User: The target is a phage virion morphogenesis protein from Moraxellaceae.

Target sequence: MLIINLDDRQASQSLSRLLQNAQNSRTIMRGLATELETMTQDNFDSESFGGQAWVRKAFGGSKTLTNTGELRDSITSSATSHTASVGTNMIYARIHHFGGTIRPKTKPFLMFSTPNGFARVKSVTLPARPFLPISPDGQLQSDGDRRLMEVALSALTTGT

Starting minibinder: MPKIILELYHYPPDGDDLKEAEEEVRKEMKKKGFSEEDFEEFKKNAKKFKNGAQLMATIIFKN

The two are predicted to dock like this:
Amino acid sequence: MLIINLDDRQASQSLSRLLQNAQNSRTIMRGLATELETMTQDNFDSESFGGQAWVRKAFGGSKTLTNTGELRDSITSSATSHTASVGTNMIYARIHHFGGTIRPKTKPFLMFSTPNGFARVKSVTLPARPFLPISPDGQLQSDGDRRLMEVALSALTTGT
Amino acid sequence: MPKIILELYHYPPDGDDLKEAEEEVRKEMKKKGFSEEDFEEFKKNAKKFKNGAQLMATIIFKN
């Protein structure tokens, strides 16, 4: 679990004041959730994190980026009156976002889907390919403050 | 005072791992000044993911 505190950011203070006075906080939170999802889709579409390109591996070219399509298709968002979320239930989402090495817990090998069937390996090491709008270090992607404020303002004016 | 928190979470679907994740999130939200009601709303969002939220980014706003 990674936690970042946005209380000290200017955009966070502006967004807090706007949300504090809103009559339709659920509508605003829905809009924020949709924008988090759109940022995520943009990152998949551009193969980048807020414009910073993902590391590419040259195992026979770009075909080694398996499972990105399944991961992209699994992205969903949700909202309550106080929360806006974007996420995925894909079991390898964390290793793709943060990078790292996966080892088997109980079996001698890992098995995972590839375009050519199943692979059996003792471990898997992946570079970080961040797709959610928060970096592995816990930073909102570079245009995230602006995009979230624009959506919140638009949602507020639409709800009046 | 209004507060915004933006976080990455792992929220398993069940078992002892779920109970650990819930307690970790509850403690961190309490440290940030969120109520038990705010935590229950967070859980509602996380539980919308079938088979758990393997990775989730969440904006939490507190009045």

Reply: None of these binders has been made or tested, so all structures and outcomes are predictions.

User: Binder Lys48 touches target Ser78, Leu55 sits against Ala93, Arg94, His97, Phe98 and Leu132, and Phe61 meets Ser16, Leu19 and Met29. Do K48V, L55Y and F61L together give the target a stronger partner than the parent, the best design so far?

Reply: No, a weaker one is predicted, with no reliable pose. Burying tyrosine's hydroxyl or shrinking Phe61 may hurt, but neither is isolated.

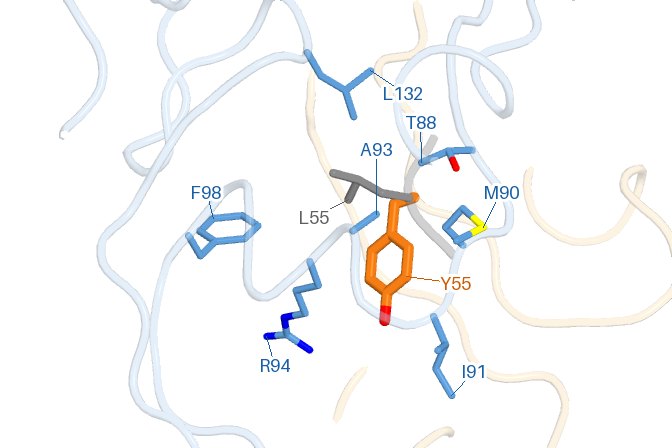
L55Y near target Arg94, Phe98 and Leu132, with the old side chain gray, the new orange and target residues blue. These views use one predicted model apiece and draw its polar contacts as dashes; a bond that most other predictions lack is treated as absent in the text.

User: Binder Glu41 hydrogen-bonds to target Thr80 and His82, Lys50's backbone to Asn89, and Ile59 contacts Leu32, Leu36 and Leu148. Would E41R, K50R and I59G leave binding unaffected?

Reply: No, predicted binding drops, and placement becomes uncertain. Glycine may loosen the strand, or Arg41 may forfeit glutamate's bonds.

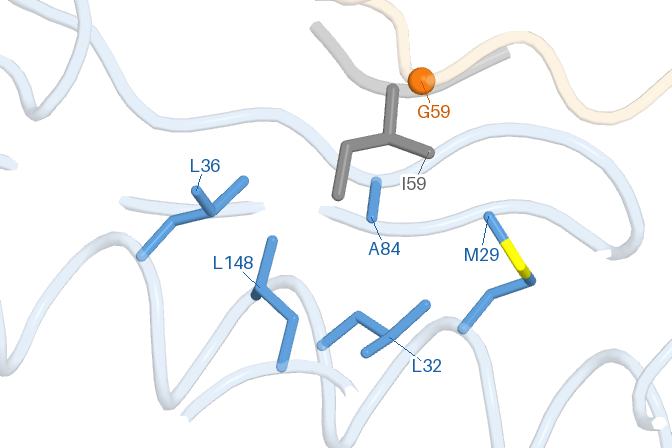
I59G overlaid on the parent's pose, near target Leu32, Leu36 and Leu148.

User: Binder Gln54 touches target Asn89, Met90 and Ile91, Leu55 sits by Phe98, and Ile60 meets Thr83. Do Q54F, L55F and I60F do anything to binding?

Reply: Not really, they're predicted to be neutral. Phe55 adds target Phe131, Phe54 loses Met90 and Ile91, and Phe60 keeps Thr83. Gains and losses may cancel.

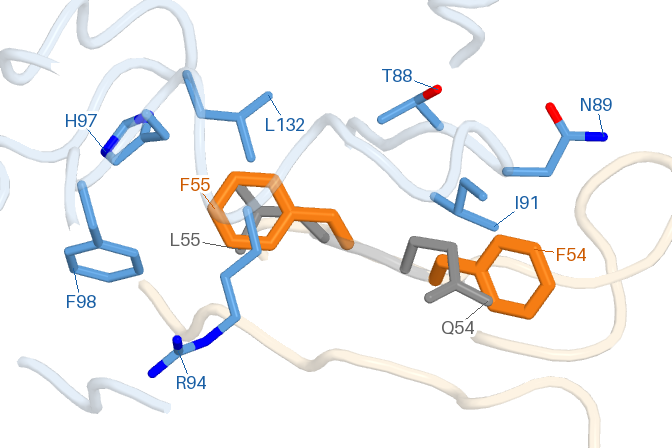
L55F and Q54F near target Thr88, Asn89 and Phe98.

User: Binder Ile59 rests on target Leu32, Leu36 and Leu148. Does I59V make a stronger partner?

Reply: No, an equivalent one is predicted. Valine loses those contacts but keeps the backbone bond to target Ala84, suggesting that a strand-friendly hydrophobic residue suffices.

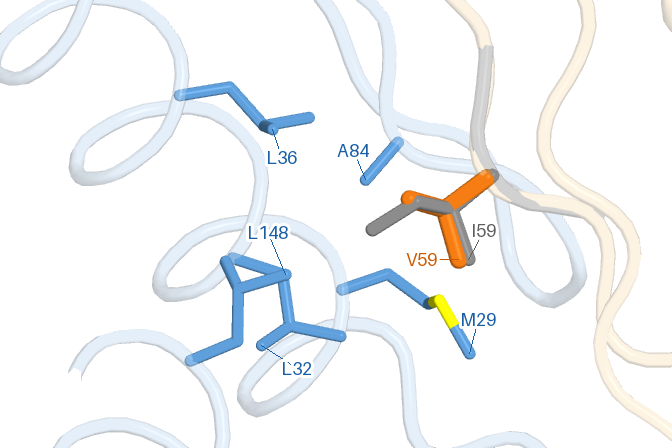
I59V near target Leu32, Leu36 and Ala84.

User: Binder Gln54 lies along target Asn89 to Ile91, Ala57 faces Leu132 and Ile134, and Phe61 touches Leu19. Is binding unaffected by Q54R, A57D and F61Y?

Reply: No, it's expected to drop, and no convincing complex forms. Asp57 is a plausible cause, since it would bury a charge against hydrophobic side chains.

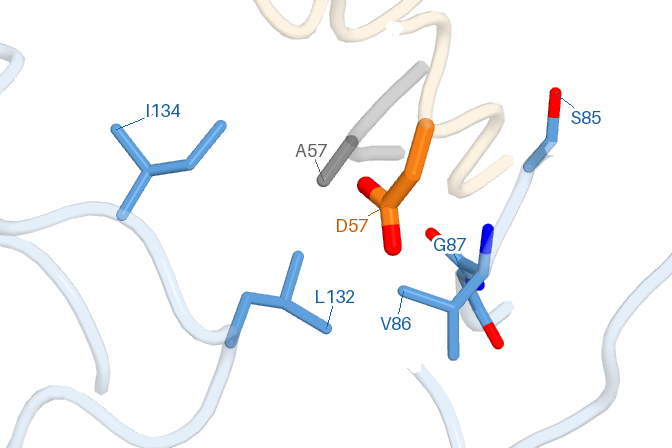
A57D overlaid on the parent's pose, near target Leu132 and Ile134.

User: Binder Leu6 touches target Leu6, Ile134 and Leu140, while binder Leu8 and Leu55 share Phe98 and Leu132. Do L6M, L8I and L55V change binding?

Reply: Not really, the prediction is neutral. Met6 keeps the same neighbors, Ile8 trades target Leu2 and Leu132 for His97, and Val55 trades His97 and Phe98 for Phe131. This patch apparently accepts several hydrophobic shapes.

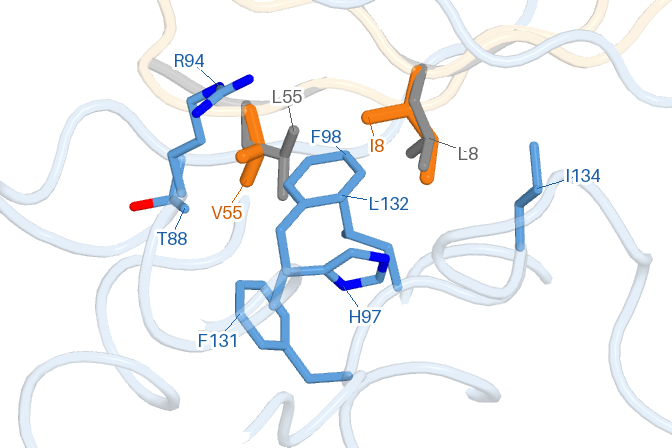
L55V and L8I near target Phe98, Leu132 and Ile134.

User: Binder Pro2 touches target Gln20, Leu6 meets Ile134 and Leu140, and Gln54 lies by Asn89. Do P2L, L6G and Q54R yield a stronger partner?

Reply: No, a comparable one is predicted. Leu2 reaches target Leu15 and Leu19, and Arg54 adds a backbone bond to Asn89. Gly6 loses its packing but pairs with target Leu2's backbone, perhaps compensating.

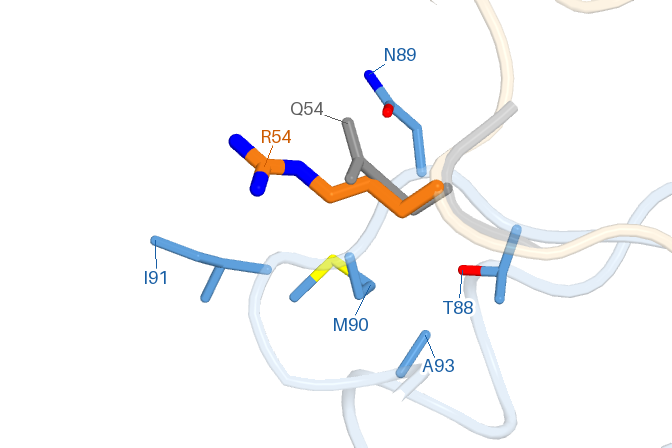
Q54R near target Thr88, Asn89 and Ile91.

User: Binder Leu8 and Leu55 flank target Phe98 and Leu132, and Phe49 covers Gly87 and Thr88. Would L8Y, F49V and L55V leave binding as it is?

Reply: No, predicted binding falls, without a dependable pose. Val55 is tolerated in an earlier mutant, so crowding by Tyr8 or lost coverage at Val49 seems likelier.

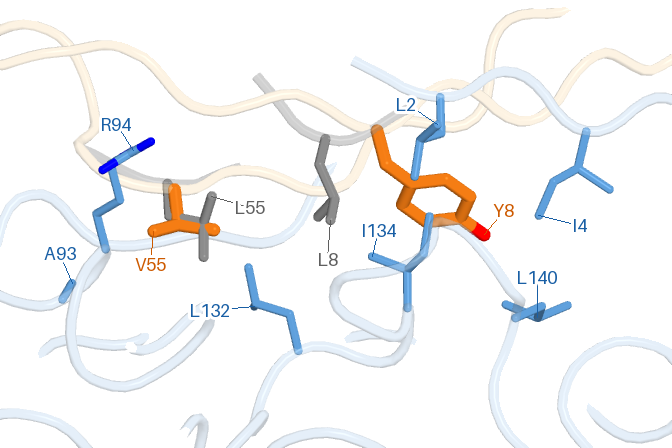
L55V and L8Y near target Arg94, Leu132 and Ile134.

User: Binder Ile5 grazes target Ile3 and Ile4, Glu24 touches Met1, and Phe49 covers Gly87 and Thr88. Do I5L, E24D and F49E affect binding at all?

Reply: Yes, they're predicted to weaken it, leaving the pose unresolved. The first two are conservative, so suspicion falls on replacing a packed ring with a charge.

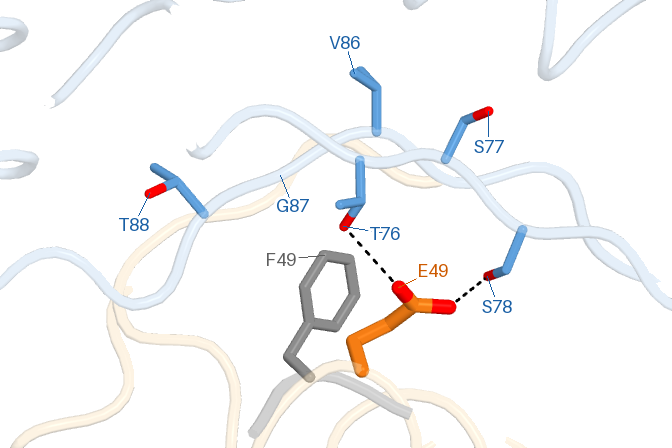
F49E near target Ser78, Gly87 and Thr88.

User: Binder Met56 lies over target Ser85 and Gly87. Could you check whether M56L gives a stronger partner?

Reply: Yes, a far stronger one is predicted, and this mutant becomes the parent. Leu56 keeps only Ser85, while binder Glu41 gains bonds to the backbone of target Ser81 and His82, and binder Asn45 packs against Ser78. Less flexible leucine may help seat the neighboring helix, though the contacts hardly explain so large a gain.

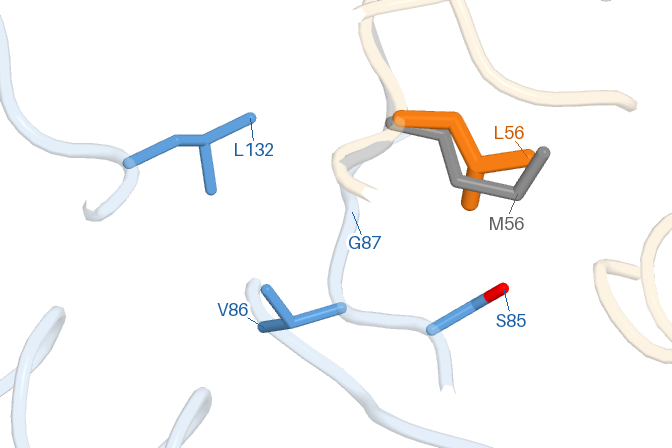
M56L near target Ser85, Val86 and Gly87.

User: Binder Asn45 now hydrogen-bonds to target Ser78, Thr83, Ser85 and Ala79's backbone. Is it true that N45L leaves binding unaffected?

Reply: No, predicted binding drops sharply. Leucine only brushes Thr83 and Ser85, and binder Glu41 loses its bond to Thr80. This hydroxyl-rich surface probably needs an amide's hydrogen bonding, which leucine cannot supply.

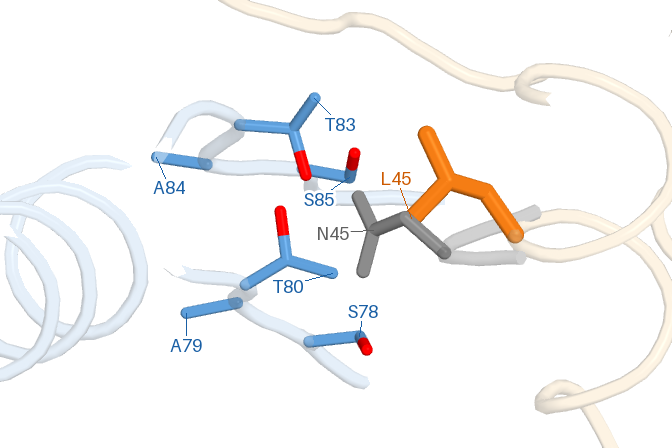
N45L near target Ser78, Thr83 and Ser85.

User: Binder Glu7 grazes target Ile134, Lys44 has no lasting contact, and Ala53 brushes Thr88 and Asn89. Do E7K, K44E and A53S do anything to binding?

Reply: Yes, they're predicted to strengthen it, and all three enter the parent. They stay peripheral, while binder Leu8 gains target His97, Phe49 gains Ser78 and Leu55 gains Ala93. Other contacts disappear, so the cause is unclear and no single swap earns credit.

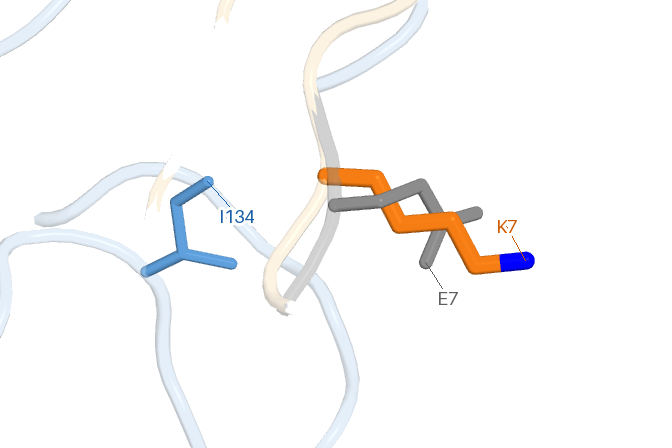
E7K near target Ile134.

User: Binder Thr58 hydrogen-bonds to target Ser85. Does T58E make a stronger partner?

Reply: No, a far weaker one is predicted, with no trustworthy pose. Glutamate is probably too long to reproduce that bond, and it favors strands less than threonine does.

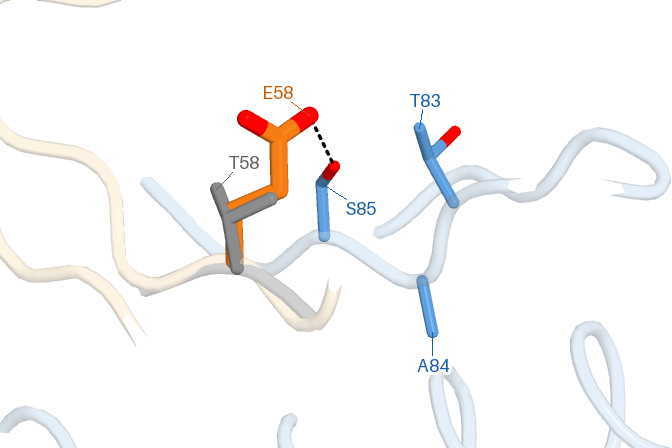
T58E near target Thr83, Ala84 and Ser85.

User: Binder Phe49 now spans target Thr76 to Ser78 and Ser85 to Gly87. Would F49M leave binding unaffected?

Reply: Yes, essentially unaffected in the prediction, so the parent stays. Methionine loses Thr76 and Gly87 but covers the rest, suggesting that nonpolar bulk matters more than aromaticity.

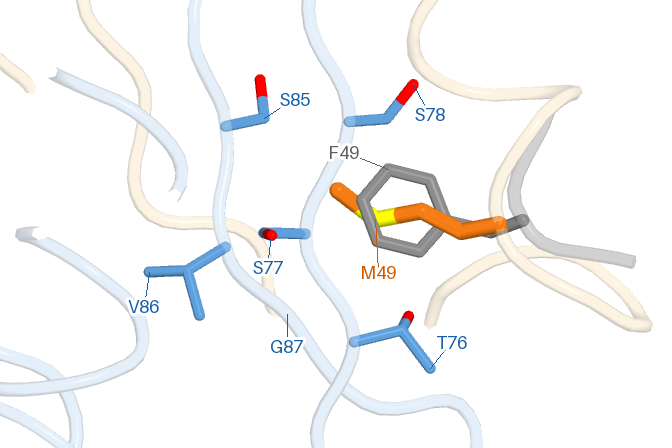
F49M near target Ser77, Ser78, Ser85 and Val86.

User: Binder Ala57 pairs with target Val86's backbone and touches Ile134. Does A57S do anything?

Reply: Yes, it greatly weakens predicted binding. Both contacts persist, so the likely cost is a hydroxyl buried in hydrophobic surroundings. Binder Lys48 also approaches target Arg26, possibly adding repulsion.

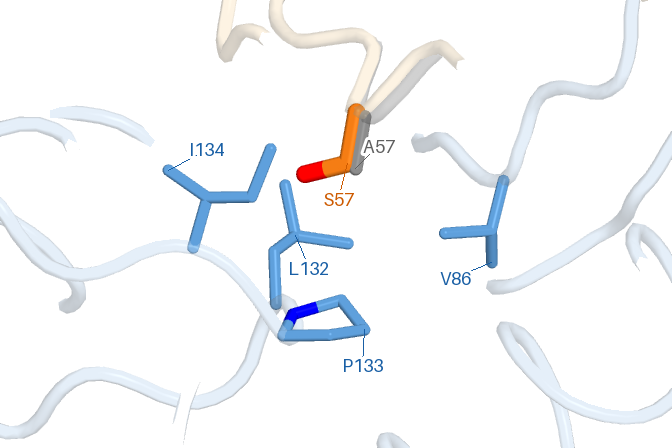
A57S near target Val86, Leu132 and Ile134.

User: Binder Leu6 touches target Ile134 and Leu140, Leu8 meets His97, Phe98, Leu132 and Ile134, and Ile59 contacts Met29, Leu32 and Leu36. Do L6Q, L8R and I59H give a stronger partner?

Reply: No, a much weaker one is predicted, and it finds no clear placement. Each swap puts a polar group against a hydrophobic surface, though their individual costs are unknown.

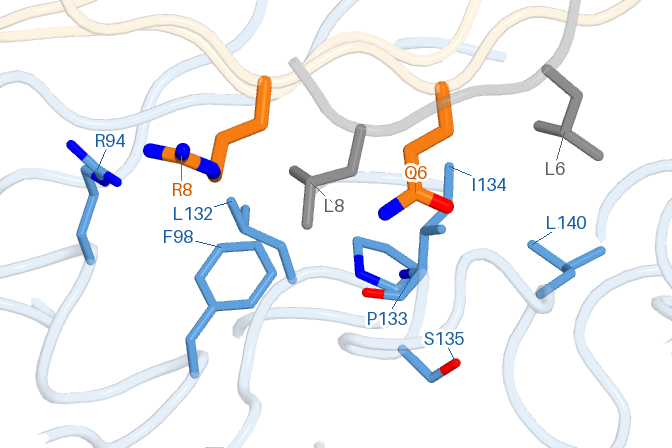
L8R and L6Q overlaid on the parent's pose, near target Phe98, Ile134 and Leu140.

User: Binder Lys7 only skims target Ile134. Would K7L leave binding unchanged?

Reply: No, predicted binding drops. Leucine merely grazes target Ile3, Ile4 and Ile134, while binder Leu8 loses His97 and Ile59 loses Leu32. Lysine may better suit this apparently exposed position, but the contacts offer no firm explanation.

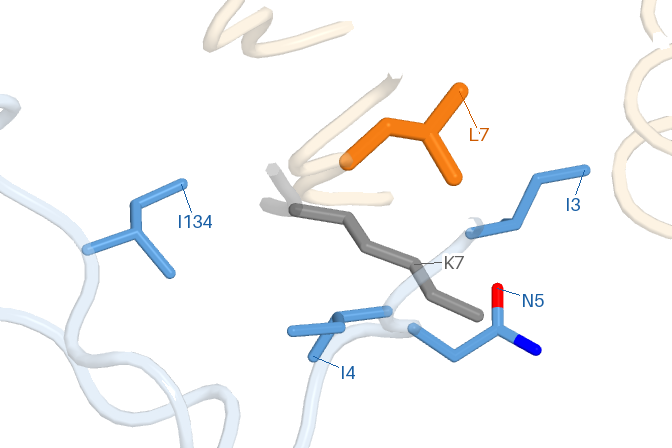
K7L near target Ile3, Ile4 and Ile134.

User: Which design is best overall, and what does this target want?

Reply: The best carries M56L, E7K, K44E and A53S. It has a confidently modelled interface and is predicted to bind far better than the start.

Final sequence: MPKIILKLYHYPPDGDDLKEAEEEVRKEMKKKGFSEEDFEEFKENAKKFKNGSQLLATIIFKN

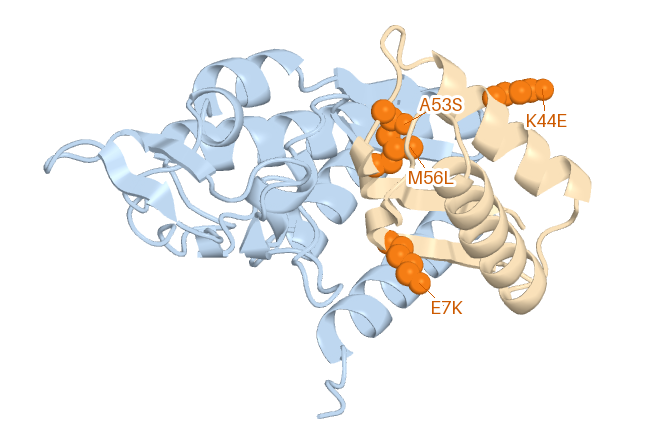
The final complex, with the target pale blue, the binder pale orange and changed side chains as orange spheres.

The predictions favor a binder strand from Gln54 to Phe61 that pairs its backbone with target His82 to Thr88. Along it, they favor leucine over methionine at 56, small nonpolar Ala57, and Thr58 bonding to target Ser85.

Hydrophobic binder residues at 8 and 55 cover the target's Phe98 and Leu132 patch, with some freedom of shape. Isoleucine or valine suits 59, Phe61 rests against target Leu19, and phenylalanine or methionine suits 49. The target's serine- and threonine-rich face is best met by hydrogen-bonding side chains, notably binder Asn45, with Glu41 alongside.

The predictions argue against leucine at binder positions 7 and 45, serine at 57 and glutamate at 58. Less certainly, because those swaps come in groups, they also disfavor charged or polar side chains at 6, 8, 49 and 59.